Designing an antibody Fv against a ferredoxin

The target was a ferredoxin from Halanaerobiaceae, with this sequence: MANPEDKFPENVRGPFFVDEGCISCGLCMEKAPYNFTFTVGDKHAIVNKQPETEEEQEQCMEALKSCPVDAIGFQ

The starting Fv, numbered sequentially along each chain, was: VH: EVQLQESGPSLVKPSQTLSLTCSVTGDSITSDQWSWIRKFPGNKLEYMGYIKLRGSARYHPSLKSRISITRDTSKNQYYLQLNSVTTEDTATYYCARNGLDYWGQGTSVTVSS VL: DIVLTQSPATLSVTPGDSVSLSCRASQSIHFVLHWYQQKSHESPRLLIKYANTLESGIPSRFSGSGSGTDFTLSINSVETEDFGMYFCQQAFSLPLTFGGGTKLEIK

This is the structural model for those sequences.
């Protein structure tokens, strides 16, 4: 379970976030390409846009469920 | 350009604690995450762990009981402490930026009586 | 732990030859495989990220392919500076793991 106390500062405000457990695997960007991106240099993933459509919400939930290190949270 | 340099003893006795320092220039250690990796004789690489952005660390499960990774932000340095070493801990130790795009030169450590 | 098996262990070639190095994962890691070069007395150097993305400053004669469990590093027309060790590394799950390496040496 991702920890909101450890979320990266670059996440845009909103319910989805990436925490410091991220290992930069990139799977979240494959699942939710409109909502997740890497920071400069591929250091870690962040949420760069909160979901605005039902499709984006489902994709973000799939990214959360699929993260192999459980670094994506919803609060 | 980010540069990393390991420093510490080249010889440590069994049962003692191995302590290494990584000095970082060209980046602030508080703006990235930083790793320790070691290379055993025979070219086997092992990822040991990393220090997170806020200063806590995550460790390889096999090392968790005896490893500590810490930092001193005022010196722009981070550290490896490995307790209760044995001859099996003989290796070249590298510090690296997480993502493993920048590595130090490595420091050879022998654990021997 | 995800085991990465590299083959062959040693590859002896003449400059100008083209070669392929194999890395096989014990379970699917999707595309999350990185390749490193390590020359004698140097630290590892990142060559390729995410199976096929060439790192900045790496010559275009290097390329990567594969997904799932089977990955290949290709060097088109080997140059003398390419001799050394090559390691694959998965970043899909913890603990992060490396392959045992392939030594590329002059024939």

All structures and binding changes here were computed predictions, not laboratory measurements.

The first mutant paired heavy-chain Q33Y, at a CDR-H1 residue resting against target F8, with light-chain K49H, at a framework lysine salt-bridged to target D42. The pair was predicted to impair binding severely. No reliable pose emerged, so the cause was unclear, and the starting design remained the incumbent.

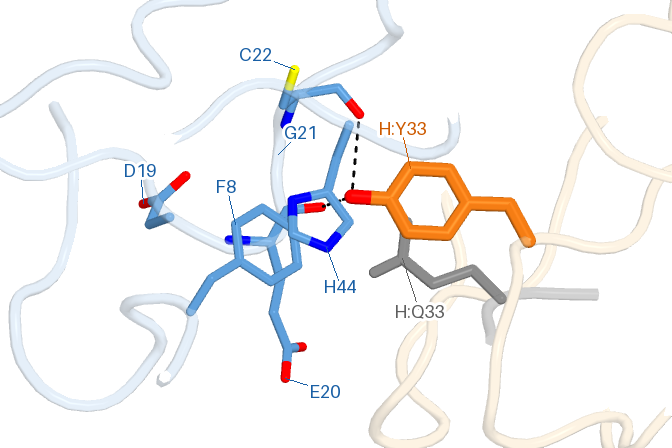
Heavy-chain Q33Y near target F8, E20 and C22, with the old side chain gray, the new one orange and target residues blue. Here and below, any dashes link polar atoms that lie close in one sampled model; the text counts only contacts that most of the models share.

Light-chain H30L (CDR-L1) and L96Y (CDR-L3) replaced residues that only grazed target L27 and I23, respectively. With these substitutions, predicted engagement was greatly impaired. The complex could not be modelled with confidence, leaving the loss unexplained, and both were discarded.

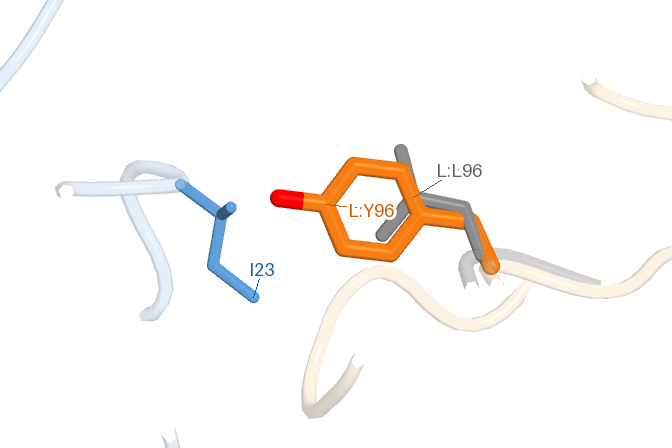
Light-chain L96Y beside target I23, laid onto the incumbent's pose.

Heavy-chain L53R (CDR-H2) came with light-chain F31Y (CDR-L1), where the old side chains lay against target F8 and G26, respectively. The computed binding verdict was steady, so the incumbent stayed. R53 added a salt bridge to target E10, and Y31 hydrogen-bonded to target E30. However, heavy-chain R54 lost its salt bridge to target E20, so gains and losses may have cancelled.

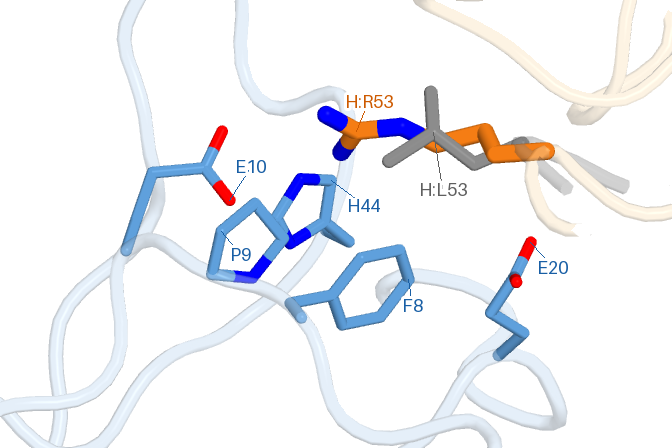
Heavy-chain L53R among target F8, E10, E20 and H44.

Light-chain F92L and L94I changed CDR-L3, where F92 leaned on target P68 and L94 on target I23 and V69. Put simply, this mutant was predicted to stick about as before, and it was not kept. Both new residues retained those partners, and L92 also reached target C25. One hydrophobic side chain could apparently stand in for another here.

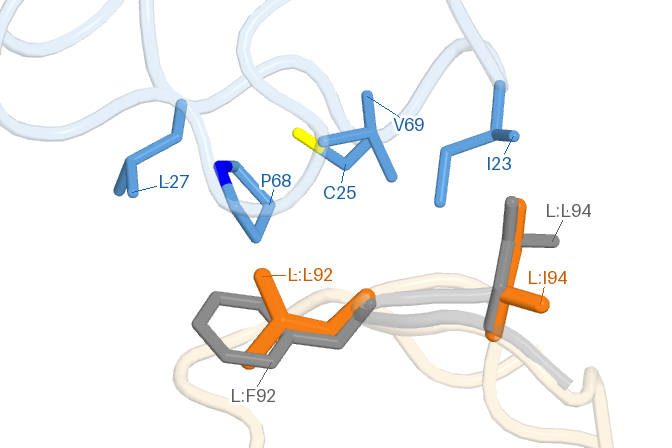
Light-chain F92L and L94I against target I23, C25, P68 and V69.

Heavy-chain Q33R replaced the glutamine beside target F8, while light-chain V32S (CDR-L1) replaced a valine against target C25. This mutant was predicted to bind more strongly, and it became the incumbent. R33 hydrogen-bonded to the backbone of target E20, C22 and K43, and S32 to that of target C25. Exposed loop backbone offers polar partners that a long arginine or a small hydroxyl can reach, which plausibly explained the shared gain.

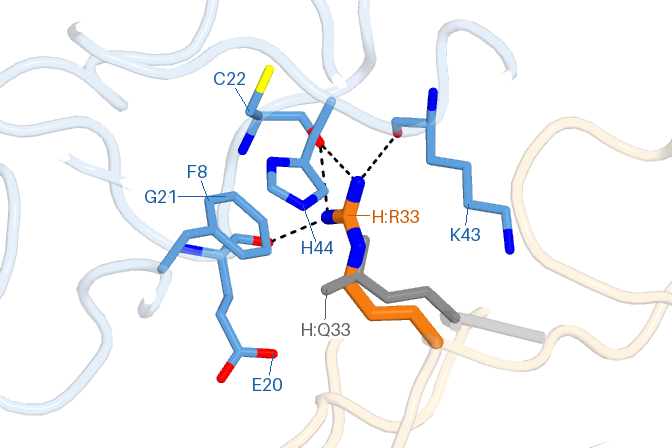
Heavy-chain Q33R with target F8, E20, C22 and K43.

Heavy-chain R54S and R58Y both lay in CDR-H2. R54 had salt-bridged target E20 and bonded to the backbone of target E5 and K7, and R58 to that of target G21. As I read the prediction, this was a non-event for binding, and the incumbent stood. S54 made only a backbone hydrogen bond to target E20, and Y58 had no lasting contact. Perhaps the arginines' bonds barely repaid the cost of displacing water.

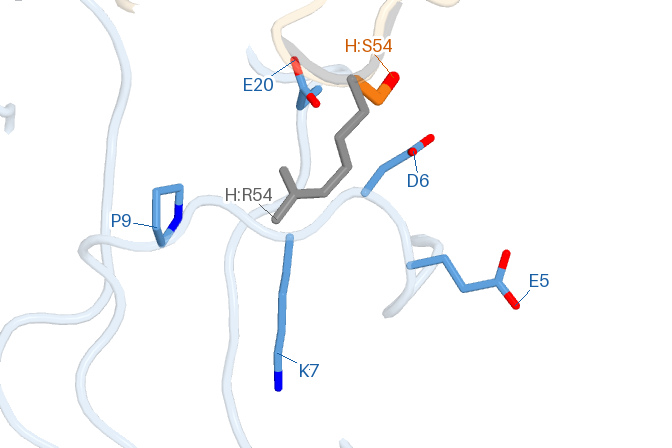
Heavy-chain R54S near target E5, D6, K7 and E20.

Heavy-chain Y50H (CDR-H2) removed a tyrosine bonded to the backbone of target E20, and light-chain L96E removed a leucine now resting on target I23. Together they were predicted to improve binding, and both were carried forward. Each new residue merely brushed target I23, so direct contacts did not explain the gain. Heavy-chain R33 shifted from target F8 onto I23 and heavy-chain R54 gained a salt bridge to target D6, hinting at an indirect effect.

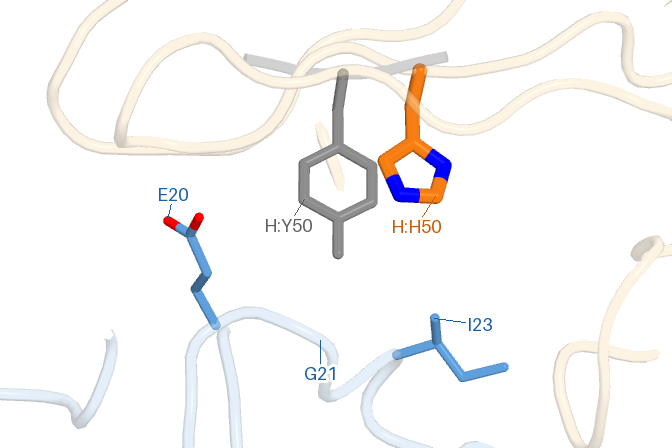
Heavy-chain Y50H beside target E20, G21 and I23.

Heavy-chain R54H altered the arginine paired with target D6, and light-chain F92H altered the ring now covering target C25, L27 and P68. With both in place, modelled engagement fell sharply, and the incumbent stayed. The pose shifted, H54 hydrogen-bonded to target E20, and H92 scarcely met its neighbours. Since R54 had been replaced before without a net penalty, lost hydrophobic packing at light-chain 92 was the likelier cause.

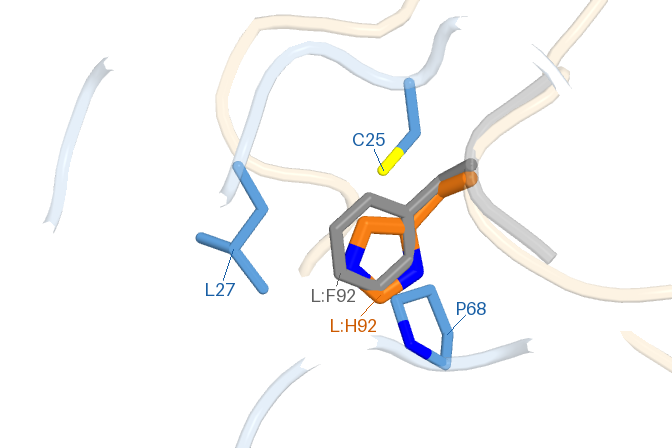
Light-chain F92H with target C25, L27 and P68.

Light-chain F92N revisited that phenylalanine alongside light-chain Y50R (CDR-L2), whose tyrosine bonded to the backbone of target S24 and lay against target F38 and D42. The computed binding verdict was much worse, and the mutant was dropped. R50 gained a salt bridge to target D42 but lost the backbone bond, while N92 made only glancing contact. A new charge pair apparently could not offset these losses.

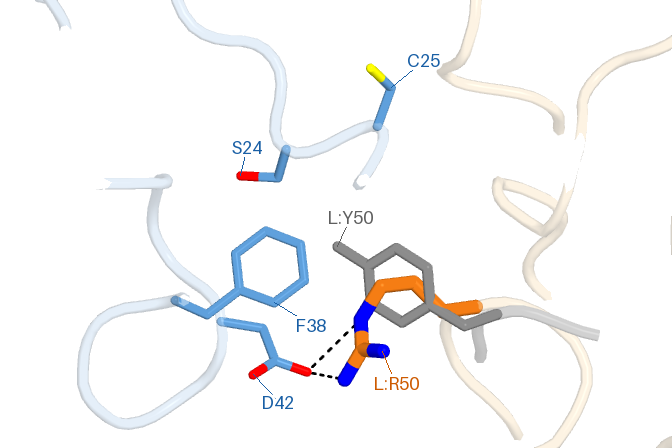
Light-chain Y50R among target S24, F38 and D42.

Light-chain Y50G removed the same tyrosine, and heavy-chain R58K changed the arginine bonded to the backbone of target G21. In short, the binder was expected to stick less tightly, so neither was kept. Neither new residue held a lasting contact. Heavy-chain 58 had already lost its bond in a neutral mutant, so suspicion fell on the missing ring and hydroxyl.

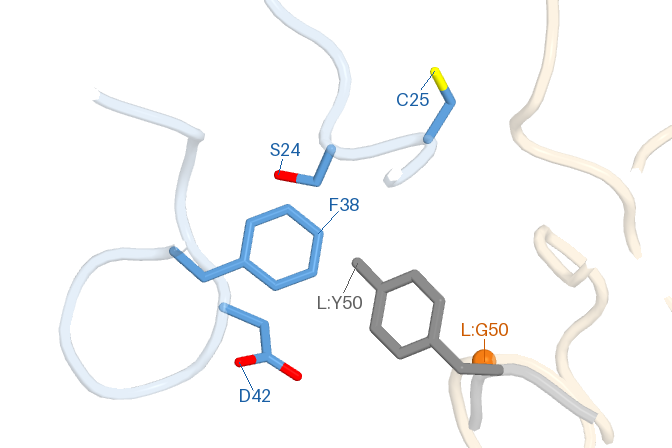
Light-chain Y50G near target S24, F38 and D42.

Heavy-chain R33H replaced the arginine that touched target I23 and bonded to the backbone of target C22, and light-chain L94A shortened the leucine on target I23 and V69. This mutant was predicted to bind less strongly and was set aside. H33 bonded to the backbone of target E20 instead, and A94 hardly reached its partners. Both side chains may have been too short.

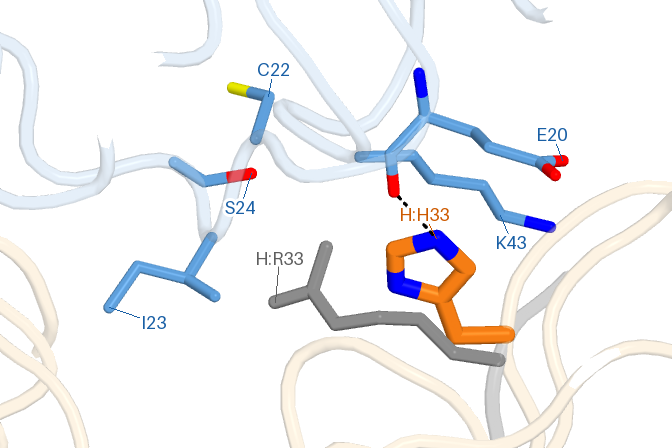
Heavy-chain R33H with target E20, C22 and I23.

Heavy-chain K52S (CDR-H2), at a lysine lying against target E20, accompanied light-chain L94W, at the leucine on target I23 and V69. I read the prediction as a loss for binding, and the incumbent held. S52 hydrogen-bonded to target E20, but heavy-chain R54 lost its salt bridge to target D6. Despite its bulk, W94 only skimmed target I23 and V69, suggesting that shape mattered more than size.

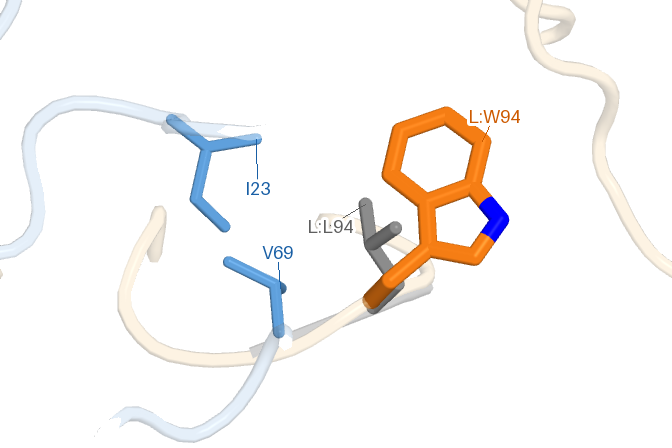
Light-chain L94W beside target I23 and V69.

Heavy-chain D32E (CDR-H1) lengthened an aspartate salt-bridged to target K43, while heavy-chain R33S shortened the arginine at target C22 and I23. The pair was expected to impair binding greatly and was discarded. E32 hydrogen-bonded to target H44 but lost the salt bridge, and S33 had no stable contact. Losing the arginine's reach was a plausible cause, though the substitutions could not be separated.

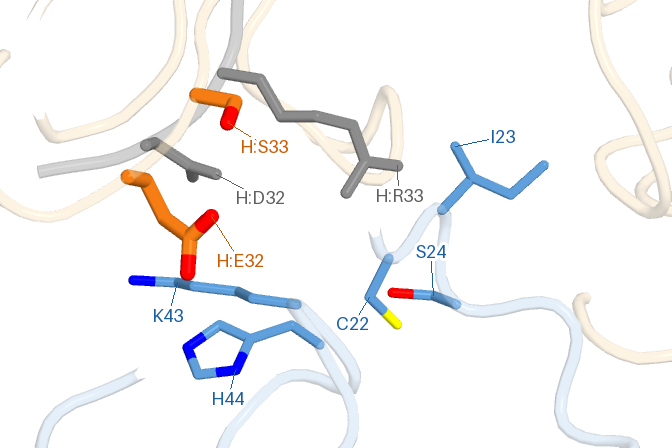
Heavy-chain D32E and R33S near target C22, I23, K43 and H44.

Heavy-chain G99P (CDR-H3) changed a glycine with no lasting contact, and light-chain A91N (CDR-L3) an alanine that grazed target I23 and C25. With this pair, predicted engagement was enhanced, making it the incumbent. P99 settled against target D42, N91 bonded to the backbone of target I23 and S24, and heavy-chain D27 took over the salt bridge to target K43 from heavy-chain D32. The amide probably satisfied exposed backbone, while proline may have stiffened its loop.

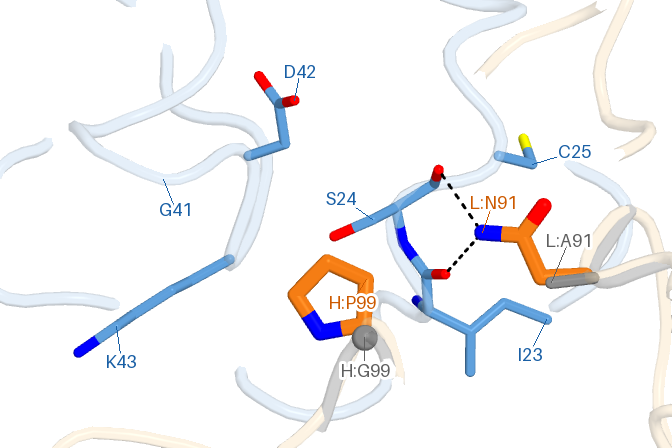
Light-chain A91N and heavy-chain G99P with target I23, S24, C25 and D42.

Light-chain S32T added a methyl group to the serine bonded to target C25, and light-chain Y50I replaced the tyrosine at target S24, F38 and D42. The computed binding verdict was far worse, and the incumbent stayed. No trustworthy pose was obtained, so contacts offered no explanation, although isoleucine could not have kept the tyrosine's hydrogen bond.

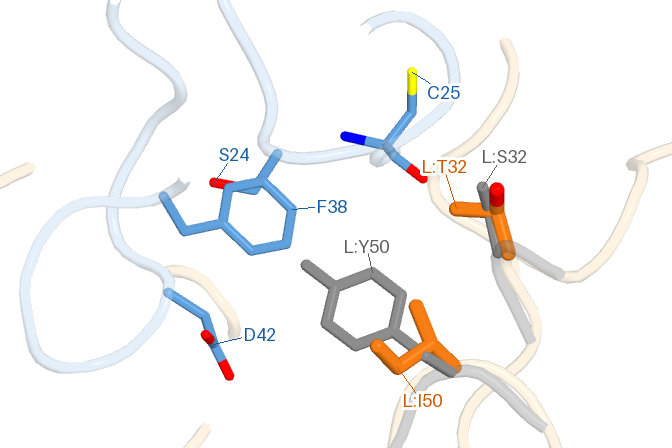
Light-chain Y50I and S32T near target S24, C25, F38 and D42, laid onto the incumbent's pose.

The best design carried heavy-chain Q33R, Y50H and G99P with light-chain V32S, A91N and L96E. It was predicted to bind far better than the start, with a confidently modelled interface.

Its sequence was: VH: EVQLQESGPSLVKPSQTLSLTCSVTGDSITSDRWSWIRKFPGNKLEYMGHIKLRGSARYHPSLKSRISITRDTSKNQYYLQLNSVTTEDTATYYCARNPLDYWGQGTSVTVSS VL: DIVLTQSPATLSVTPGDSVSLSCRASQSIHFSLHWYQQKSHESPRLLIKYANTLESGIPSRFSGSGSGTDFTLSINSVETEDFGMYFCQQNFSLPETFGGGTKLEIK

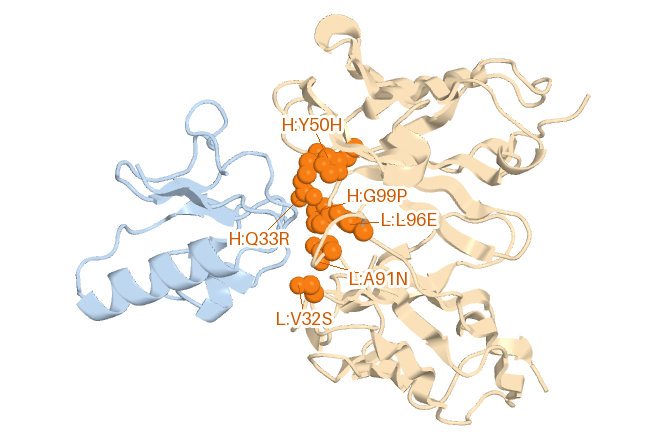
The final complex, with the target pale blue, the binder pale orange and side chains that differ from the start as orange spheres.

Every substitution was tested in a pair, so the lessons for single positions remained inferences. Above all, the predictions favored hydrogen bonds to the backbone of the target's C22 to C25 loop, made by arginine at heavy-chain 33, serine at light-chain 32, asparagine at light-chain 91 and tyrosine at light-chain 50, whose ring also covered target F38.

They also favored phenylalanine or leucine at light-chain 92, against target P68, and leucine or isoleucine at light-chain 94, against target I23 and V69. The modelled interface paired target K43 with a heavy-chain aspartate and target D42 with light-chain K49, whereas heavy-chain R54 and R58 seemed replaceable in some combinations.

The predictions disfavored mutants with polar residues at light-chain 92, very small or very bulky ones at light-chain 94, or any tested replacement of heavy-chain R33 or light-chain Y50. An added salt bridge was no guarantee of a predicted gain.